Target: MoaD/ThiS family protein from Hellea
Target sequence: MITILFFGNLGDIFPTMEISLPPSVITIEDLTLWLSENMFISEKTLLKKGNRISINKNIITGNVSLKDGDEIAFMSPLSGG
Starting antibody, heavy and light variable domains: VH: QVQLKQSGAELVRPGASVKLSCKASGYTFTDYYMNWLKKRPGQGLEWIARIRPDSGRTYYNENFKDKATLTAEKSSSNVYMQLSSLTSEDSAVYFCARAMDLEDIIIDGLLTVWGTGTTVTVSS VL: DIVMTQSQKFMSTSGGDRVSITCKTSQNIVNLLAWFQQKPGQSPKLLIYSASNRYTGVSDRFTGSGSGTEFIFTISYAQSEDLADYFCHQFFQAPLTFGAGTKLELK

Structure prediction before any mutation:
């Protein structure tokens, strides 16, 4: 079971999700593809330049491996009002 | 202005194949998935599949994976859907549709730009 | 697949009245539901997304509410231009699924 959080403009649209980690999802890039295919959360939007990803509250770069119990956050920059 | 222009009506024989087209204009073609949907009278819309034009990656409704094949042609901003082994159940109006873009967030499942539809009639 | 059920196939209005359409889902979809309007010979138009958010340019006469498995679409004063099919759809998980629609007709 992994937890997926959305912050910034992403958080205004998508709710927090808990999913069973599918066997095909080994890395963060696998997760973004899976979300696009299954949950209609565009991988292009998730991986957009300027967005940040954390795993267990640690900002990551590159295609990091996931494990059961991970908390993944997708964070868009907040636009000023 | 954003437009999806669909090919004209098709009258086809059972067992044949047909290829429907959807030409996009007024936006960056490769930034959005293109979806295909089926509408029969008295029934809800059925989502068939979608394609990412920049990579050609496709995602199919399991019920249509043996019926429909999507391709994209970036040079002409066209998406095509081929329907194979046609039966009377395939007689319908087919729409192409593009997702909503809300403040640089693309919501792939929310379809705001639609083609006018292509009627396919499979004769007995 | 998530089944979307609109129990009323037809609704009638005399004009100026309040019309409500219910959509039930076969499983919890949180708030990831949209409402569309379709007039004869036209493409569907998005009215409401995420259960309660009006799409750009949509009249405030159209509202949506609900979450989980039961959702309600309301027209606060029905006008002649509102005579159309209205259908719900979920964008929670693949495949996208749609209600069969409710046709709003003049009484």
């Amino acid at each position: 079971m992994i937890t997926i959080l959305f912050f910034g403009n992403l958080g205004d649209i998508f709710p927090t999700m808990e999913i069973s980690l599918p066997p095909s999802v080994i890395t963060i890039e696998d997760l973004t593809l899976w979300l696009s295919e299954n949950m209609f959360i565009s991988e292009k939007t998730l991986l957009k330049k300027g967005n940040r990803i954390s795993i267990n509250k640690n900002i990551i770069t590159g295609n990091v491996s996931l494990k059961d119990g991970d908390e993944i956050a997708f964070m868009s920059p907040l636009s000023g009002g | 202005q954003v437009q999806l222009k669909q090919s004209g009506a098709e009258l086809v024989r059972p067992g044949a194949s047909v290829k429907l087209s959807c030409k996009a204009s007024g936006y960056t073609f490769t930034d959005y998935y293109m979806n295909w949907l089926k509408k029969r009278p008295g029934q809800g819309l059925e989502w068939i599949a979608r394609i990412r034009p920049d990579s050609g990656r496709t995602y199919y409704n399991e019920n249509f994976k043996d019926k429909a094949t999507l391709t994209a042609e970036k040079s002409s901003s066209n998406v095509y859907m081929q329907l194979s082994s046609l039966t009377s159940e395939d007689s319908a109006v087919y729409f192409c549709a593009r997702a909503m873009d809300l403040e640089d967030i693309i919501i792939d499942g929310l379809l705001t730009v639609w083609g006018t539809g292509t009627t396919v009639t499979v004769s007995s | 697949d998530i089944v979307m059920t609109q129990s009323q196939k037809f609704m009638s209005t005399s004009g100026g009245d309040r019309v409500s359409i219910t959509c039930k889902t076969s499983q919890n979809i949180v708030n990831l539901l949209a409402w569309f309007q379709q007039k004869p010979g036209q493409s569907p138009k998005l009215l409401i997304y995420s259960a309660s958010n009006r799409y750009t340019g949509v009249s405030d006469r159209f509202t949506g509410s609900g979450s989980g498995t039961e959702f309600i679409f309301t027209i606060s004063y029905a006008q002649s231009e509102d005579l159309a099919d209205y259908f719900c759809h979920q964008f929670f998980q693949a495949p996208l699924t749609f209600g069969a629609g409710t046709k709003l007709e003049l009484k």

Every structure and every outcome below is computed by a prediction model, and no assay has measured any of them. Residues are numbered sequentially along each chain as shown.

## Variant 1: heavy I105V, light V30K, light L96A

Problem: Three replacements are made in the starting antibody: I105V in heavy CDR-H3, V30K in light CDR-L1 and L96A in light CDR-L3. Two trim greasy side chains and one adds a positive charge. What happens to binding?

Solution: The variant is predicted to bind more tightly, so all three replacements enter the parent sequence. The contacts hardly move. Heavy V105 still touches target N9, L10, I13 and T45, light K30 still rests on P15, and light A96 still meets F40. A new hydrogen bond from the backbone of heavy E103 to N9 may help, but the three effects cannot be separated.

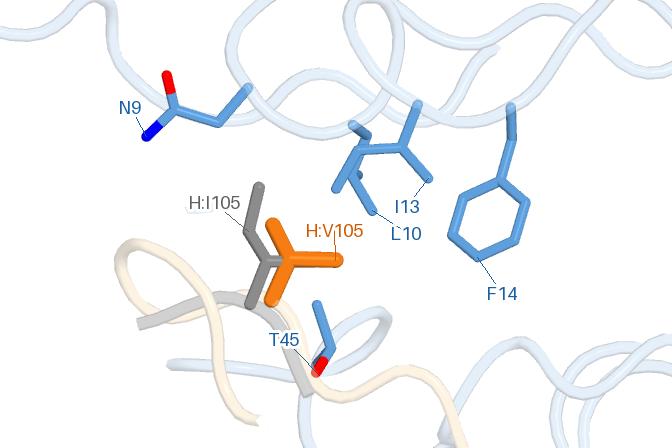
Heavy I105V beside target N9, L10, I13, F14 and T45, with the old side chain gray, the new one orange and the target's residues blue. In every panel, a dashed line is a polar contact in that particular model; the text counts only contacts that most of the models share.

## Variant 2: heavy Y33A, light L32P, light A94F, light P95R

Problem: Heavy Y33A (CDR-H1) removes an aromatic ring, light L32P (CDR-L1) brings in a rigid proline, and light A94F and P95R (both CDR-L3) add bulk. Does the interface accommodate all four?

Solution: This combination is predicted to be strongly deleterious, and the parent sequence stays as it was. Before the change, light L32 rests on target P15, while light A94 pairs backbone to backbone with N38 and touches F40. Afterwards, none of the four new residues is placed confidently against the target. Bulk at position 94, where the loop lies close to the target, is one plausible cause among four.

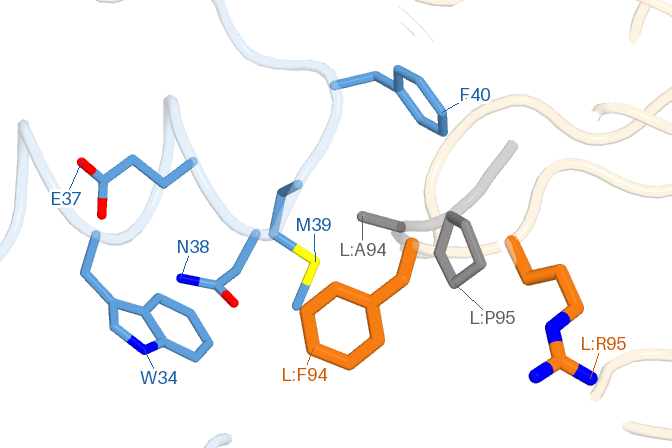
Light A94F and P95R near target W34, E37, N38, M39 and F40.

## Variant 3: heavy R52P, heavy D108A, light F91L

Problem: Heavy R52P (CDR-H2) and heavy D108A (CDR-H3) each delete a charge, and light F91L (CDR-L3) swaps an aromatic side chain for an aliphatic one. How much do the charges matter?

Solution: Predicted binding is far weaker, and none of the replacements is kept. Heavy R52 forms a salt bridge with target E43, whereas P52 has no steady contact. Heavy A108 keeps its backbone link to F40 but loses the aspartate's hydrogen bond to S36. Light 91 is marginal either way. The likeliest reason is the lost pairing with E43, though the edits came together.

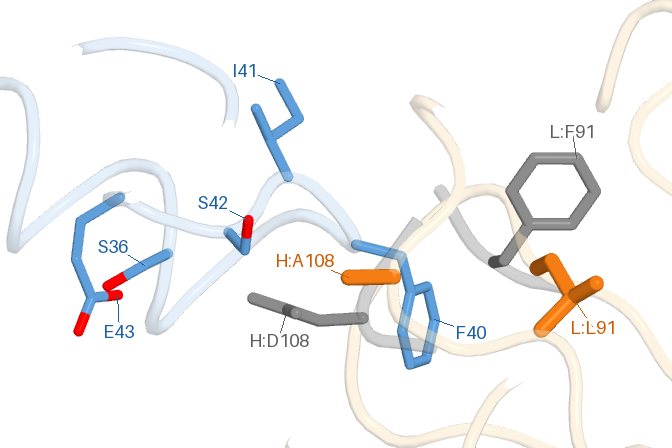
Heavy D108A and light F91L near target S36, F40, I41, S42 and E43.

## Variant 4: heavy A99P, light Y55H

Problem: Heavy A99P lies in CDR-H3 and light Y55H in CDR-L2. Neither original residue has a steady contact with the target. Can such changes matter?

Solution: They are predicted to be advantageous together, and both join the parent sequence. Neither P99 nor H55 gains a steady target contact, so the contacts do not explain the result. An indirect effect on loop shape is possible, but nothing here shows it.

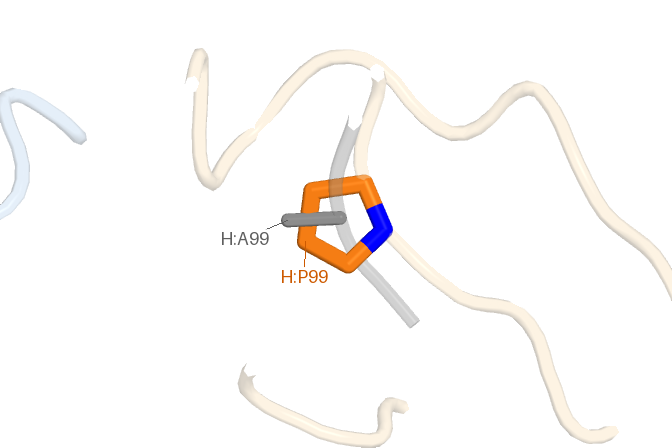
Heavy A99P, with no target residue close enough to be drawn.

## Variant 5: heavy S55D, heavy E103R, heavy D104G, light L33F

Problem: Heavy S55D (CDR-H2) adds a negative charge, heavy E103R (CDR-H3) reverses one, heavy D104G (CDR-H3) removes one, and light L33F (CDR-L1) enlarges a greasy residue. Is the new charge pattern better or worse?

Solution: It is predicted to be beneficial, and the parent sequence now carries all four. Heavy D104 gives up a salt bridge with target K48, but G104 reaches the same lysine through a backbone hydrogen bond. Heavy R103 only grazes N9, as E103 did, and positions 55 and light 33 have no steady contact. Elsewhere, heavy Y33 gains contact with S42 and K44, and heavy W47 with F40. This broader contact may contribute, but no single replacement can be credited.

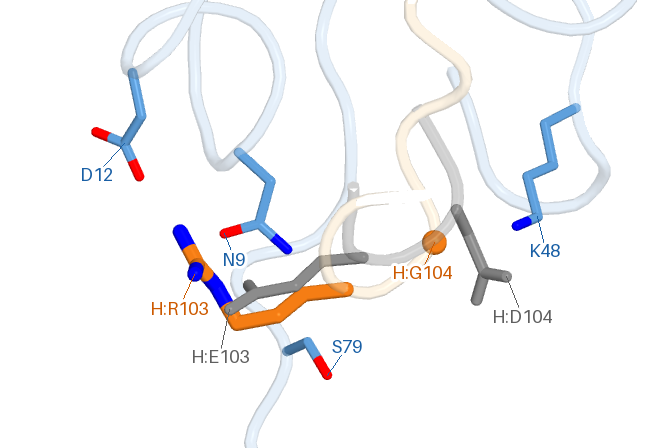
Heavy D104G and E103R near target N9, D12, K48 and S79.

## Variant 6: heavy R52Y, light F91R, light Q93M

Problem: Heavy R52Y (CDR-H2) trades charge for an aromatic ring. In light CDR-L3, F91R does the reverse and Q93M adds a flexible greasy chain. Do the trades pay?

Solution: The variant is predicted to bind more weakly, so the parent sequence is unchanged. The light chain does gain: R91 hydrogen-bonds to the backbone of target I13, and M93 makes fuller contact with N38 and M39. On the heavy side, Y52 touches K44 but loses the salt bridge with E43, and Y33 loses its hydrogen bond to E43 too. Weaker pairing with that acidic residue probably outweighs the gains.

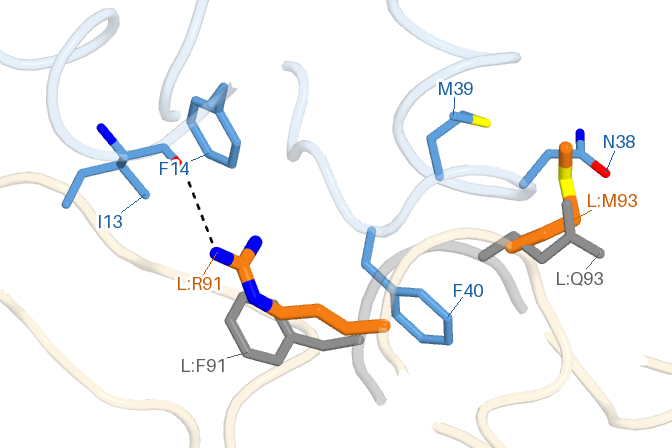
Light Q93M and F91R near target I13, F14, N38, M39 and F40.

## Variant 7: heavy L102V, light F91R, light A94S

Problem: Heavy L102V (CDR-H3) shortens a greasy side chain, light F91R (CDR-L3) adds charge, and light A94S (CDR-L3) adds a small polar group. Are these gentle enough?

Solution: Apparently not: the set is predicted to be deleterious and is dropped. Yet the edited positions lose little. Heavy V102 now touches target I13, and light S94 keeps its pairing with N38 while adding a hydrogen bond to the backbone of E37. The losses lie elsewhere, where heavy Y33 leaves E43 and heavy D108 leaves S42. The contacts do not settle which replacement is responsible.

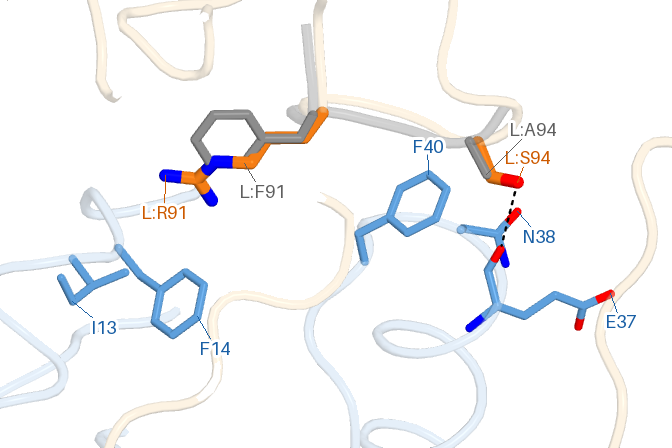
Light A94S and F91R near target I13, F14, E37, N38 and F40.

## Variant 8: heavy V105I, heavy G109T, light F91T, light A96D

Problem: Heavy V105I restores the starting residue in CDR-H3, and heavy G109T enlarges a nearby glycine. In light CDR-L3, F91T removes an aromatic ring and A96D introduces a negative charge. What is the net effect?

Solution: Binding is predicted to be much weaker, and the parent sequence stands. Contact is not what is missing: heavy I105 reaches target I13 and F14 as well as N9 and L10, and T109 touches F40. Light D96 also stays against F40, but a charged group suits an aromatic surface poorly, which may be part of the cost.

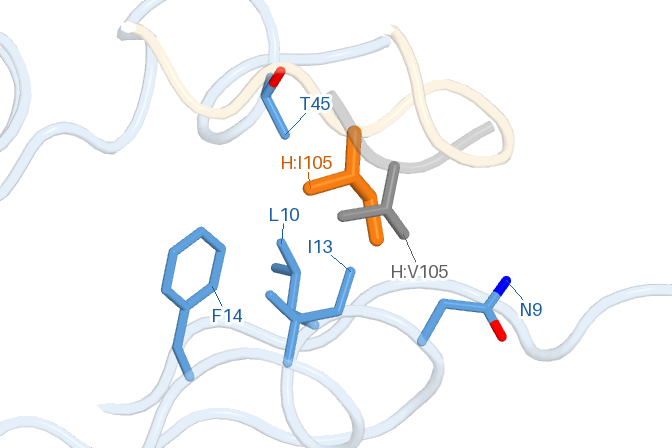
Heavy V105I near target N9, L10, I13, F14 and T45.

## Variant 9: heavy I106G, heavy I107F, light K30I

Problem: Two neighbors in heavy CDR-H3 change in opposite directions, I106G losing its side chain and I107F gaining a ring. Light K30I (CDR-L1) swaps charge for grease. Can the interface absorb this?

Solution: The prediction is severely damaging, and nothing is carried forward. Heavy G106 keeps the backbone hydrogen bond to target T45 but loses contact with K44. Heavy F107 still sits on I13. Light I30 stays on P15 but loses the hydrogen bond K30 makes to the backbone of T16. Missing side-chain contact at 106 is a reasonable suspect, though not an isolated one.

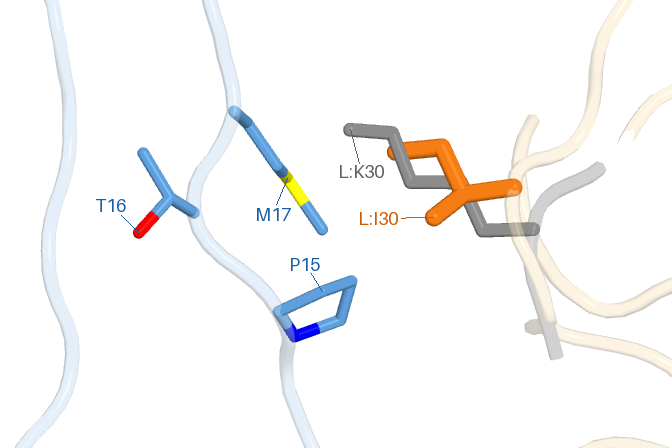
Light K30I near target P15, T16 and M17.

## Variant 10: heavy Y33H, heavy R52Y, heavy D108E, light K30L

Problem: Heavy Y33H (CDR-H1) and R52Y (CDR-H2) alter two polar residues, heavy D108E (CDR-H3) lengthens an acid, and light K30L (CDR-L1) removes a charge. Is keeping the charge at 108 enough?

Solution: The variant is predicted to bind more weakly than the parent sequence, which is retained. Heavy E108 still hydrogen-bonds to target S42, but no longer to T45. H33 has no steady contact, Y52 only grazes K44, and both former links to E43 vanish. Light L30 keeps P15 and loses T16. The loss of polar partners for E43 is the simplest reading.

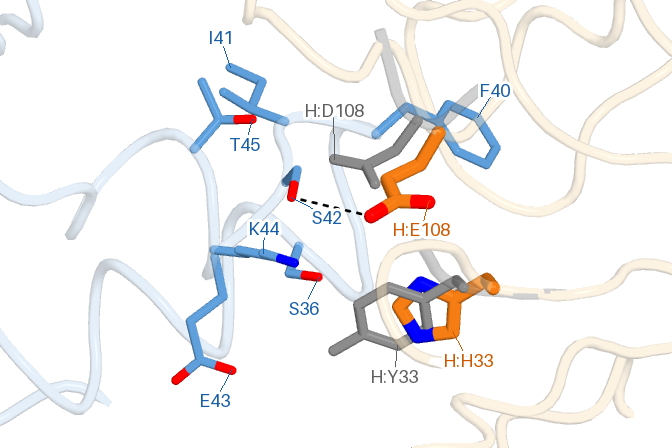
Heavy D108E and Y33H near target S36, F40, I41, S42, E43, K44 and T45.

## Variant 11: heavy I107V, light F91R

Problem: Heavy I107V (CDR-H3) removes a single carbon, while light F91R (CDR-L3) replaces a ring with a charged chain. Does the small trim go unnoticed?

Solution: Together they are predicted to be deleterious, and the parent sequence is kept. Heavy V107 still rests on target I13, and light R91 gains a hydrogen bond to that residue's backbone. Meanwhile heavy Y33 and I106 lose contact with K44. These shifts give no clear reason, and the two replacements cannot be separated.

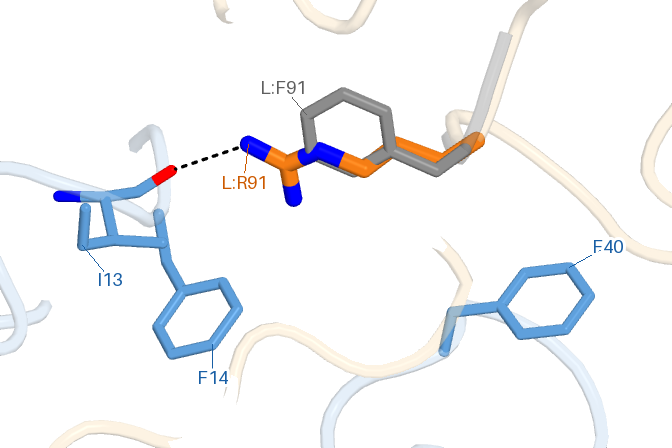
Light F91R near target I13, F14 and F40.

## Variant 12: heavy Y59F, heavy R103G, light K30R, light F91L

Problem: Heavy Y59F (CDR-H2) removes one hydroxyl, heavy R103G (CDR-H3) strips a side chain, light K30R (CDR-L1) keeps its charge, and light F91L (CDR-L3) stays greasy. Are conservative swaps tolerated?

Solution: Not as a group: predicted binding weakens, and the set is rejected. Light R30 preserves both of lysine's contacts, with target P15 and the backbone of T16. Heavy F59 keeps E37 but loses S36, while positions 103 and light 91 are marginal before and after. Losing a polar hydroxyl near S36 may contribute.

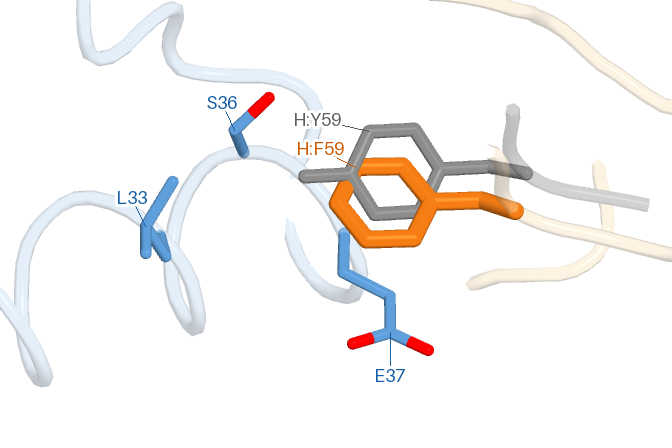
Heavy Y59F near target L33, S36 and E37.

## Variant 13: heavy V105R, heavy D108M, heavy G109L, light F92I

Problem: Three replacements fall in heavy CDR-H3: V105R adds charge, D108M removes it and G109L adds bulk. Light F92I (CDR-L3) gives up a ring. Can new contacts replace the old?

Solution: The change is predicted to be damaging, so the parent sequence remains. Heavy R105 hydrogen-bonds to the backbone of target N9 and touches I13, but leaves L10. Light I92 shifts from M39 to M17. Heavy M108 still touches F40 and S42, yet it loses aspartate's hydrogen bonds to S42 and T45, which a greasy side chain cannot replace. That loss is a likely factor.

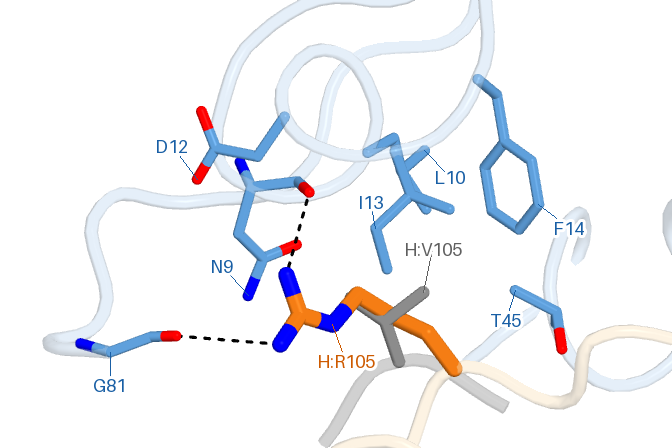
Heavy V105R near target N9, L10, D12, I13, F14, T45 and G81.

## Variant 14: heavy G104Y, light K30A, light N31D

Problem: Heavy G104Y (CDR-H3) puts a large ring where there is no side chain. In light CDR-L1, K30A cuts a long chain short and N31D adds a negative charge. Which contacts survive?

Solution: Few do, and the variant is predicted to bind more weakly; it is set aside. Heavy Y104 only grazes target T45 and K48, without glycine's backbone hydrogen bond to K48. Light A30 loses both P15 and T16, probably because alanine is too short to reach them. Light D31 remains marginal.

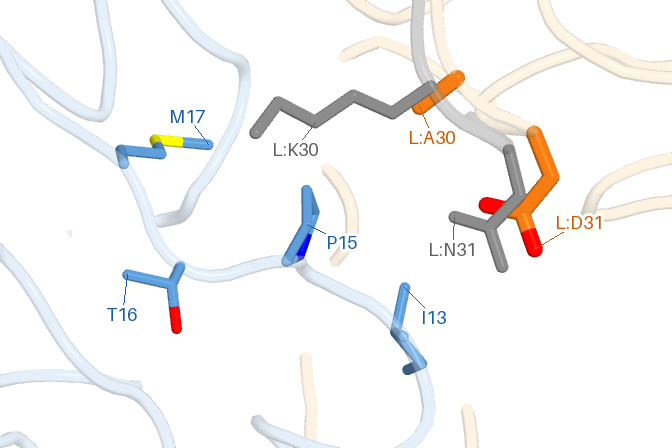
Light K30A and N31D near target I13, P15, T16 and M17.

## Variant 15: heavy Y33F, heavy R52F, light K30Y

Problem: Heavy Y33F (CDR-H1) keeps the ring but drops the hydroxyl, heavy R52F (CDR-H2) exchanges charge for a ring, and light K30Y (CDR-L1) does likewise. Can aromatic residues stand in for polar ones?

Solution: The answer is a predicted loss of binding, and the parent sequence does not change. Heavy F33 merely grazes target S36, without tyrosine's hydrogen bond to E43, and F52 has no steady contact. Light Y30 stays on P15 but loses T16. Heavy D31 gains a salt bridge with K44 as D54 loses one. Phenylalanine offers E43 neither charge nor a hydrogen bond, which fits the result.

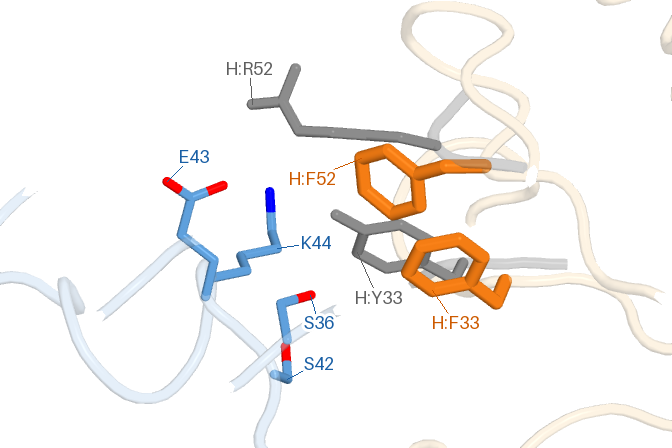
Heavy Y33F and R52F near target S36, S42, E43 and K44.

## Variant 16: heavy R52Y, light F91R

Problem: This pair appeared in variant 6 alongside light Q93M. Here heavy R52Y (CDR-H2) and light F91R (CDR-L3) are tested with light Q93 left in place. Was the methionine to blame?

Solution: It is not needed for the loss: the pair alone is predicted to be deleterious, and the parent sequence is kept. Light R91 again hydrogen-bonds to the backbone of target I13. Heavy Y52 again touches K44 without the salt bridge to E43, and Y33 loses its hydrogen bond to E43. The weakened pairing there remains the likely reason.

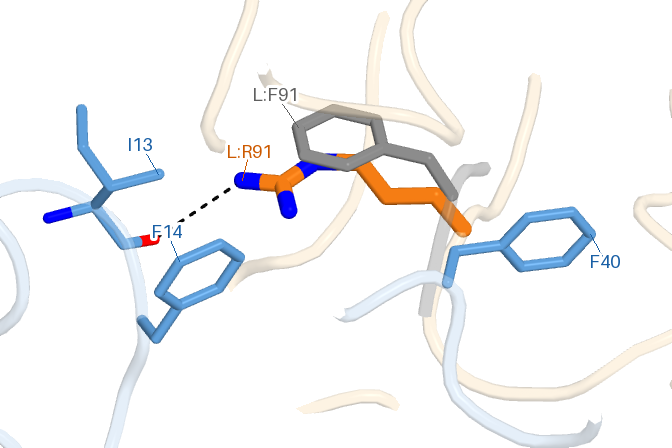
Light F91R near target I13, F14 and F40.

## Variant 17: heavy R103Y, heavy I106F, heavy D108N

Problem: All three replacements lie in heavy CDR-H3. R103Y and I106F bring in rings, and D108N keeps aspartate's approximate size but not its charge. Does shape suffice?

Solution: Predicted binding falls sharply, and none is adopted. Heavy Y103 grazes target N9 and S79. F106 keeps its backbone hydrogen bond to T45 but loses K44. N108 gains a hydrogen bond to S36 and loses those to S42 and T45. The missing negative charge at 108 may matter, but the ring at 106 is equally suspect.

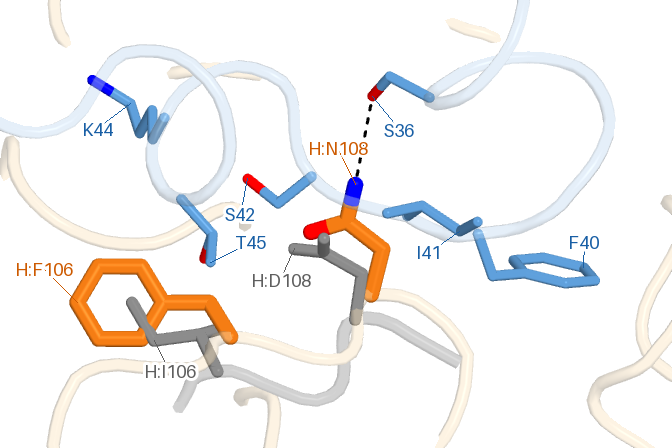
Heavy D108N and I106F near target S36, F40, I41, S42, K44 and T45.

## Variant 18: heavy R52Y, light Q93M

Problem: Now heavy R52Y (CDR-H2) is paired with light Q93M (CDR-L3), while light F91 stays. Does the outcome differ from variant 16?

Solution: No, this pair is also predicted to bind more weakly, and the parent sequence is retained. Light M93 grazes target N38, M39 and F40 much as Q93 does. Heavy Y52 only grazes K44, and the links from positions 52 and 33 to E43 are gone. The light-chain partner differs between the two pairs, so R52Y is the likelier common cause, although it is never tested alone.

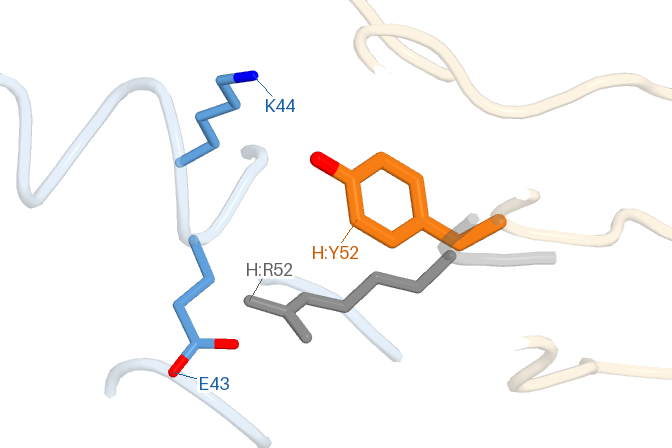
Heavy R52Y near target E43 and K44.

## What this target wants from a binder

The best design is variant 5, which also contains the replacements from variants 1 and 4. It is predicted to bind far more tightly than the starting antibody.

Final sequence: VH: QVQLKQSGAELVRPGASVKLSCKASGYTFTDYYMNWLKKRPGQGLEWIARIRPDDGRTYYNENFKDKATLTAEKSSSNVYMQLSSLTSEDSAVYFCARPMDLRGVIIDGLLTVWGTGTTVTVSS VL: DIVMTQSQKFMSTSGGDRVSITCKTSQNIKNLFAWFQQKPGQSPKLLIYSASNRHTGVSDRFTGSGSGTEFIFTISYAQSEDLADYFCHQFFQAPATFGAGTKLELK

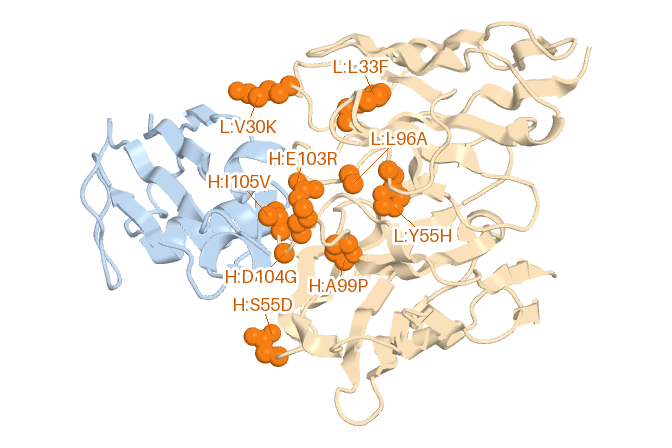
The whole final complex, with the target pale blue, the binder pale orange and the side chains that differ from the start shown as orange spheres.

The predictions favor a polar, charge-matched heavy-chain surface around target E43 and K44. Arginine at heavy 52 pairs with E43, and tyrosine at heavy 33 adds a hydrogen bond; every variant that replaces either one is predicted to be worse, always with other edits present. Heavy D54 supplies a negative charge for K44.

In CDR-H3, mid-sized greasy residues at 105 to 107 suit N9, L10, I13 and the K44 side chain. Glycine or phenylalanine at 106 appears only in strongly weakened variants. Aspartate at 108 serves S42 and T45, and alanine, glutamate, methionine and asparagine all appear in losing sets.

On the light chain, lysine at 30 reaches P15 and T16, though arginine keeps both contacts in a variant that still loses. Small alanines at 94 and 96 fit beside N38 and F40, and F92 covers M39. The predictions advise against an acid facing F40, bulk at light 94, and giving up the E43 salt bridge for an aromatic ring. Because the replacements were tested in groups, these are leanings rather than rules.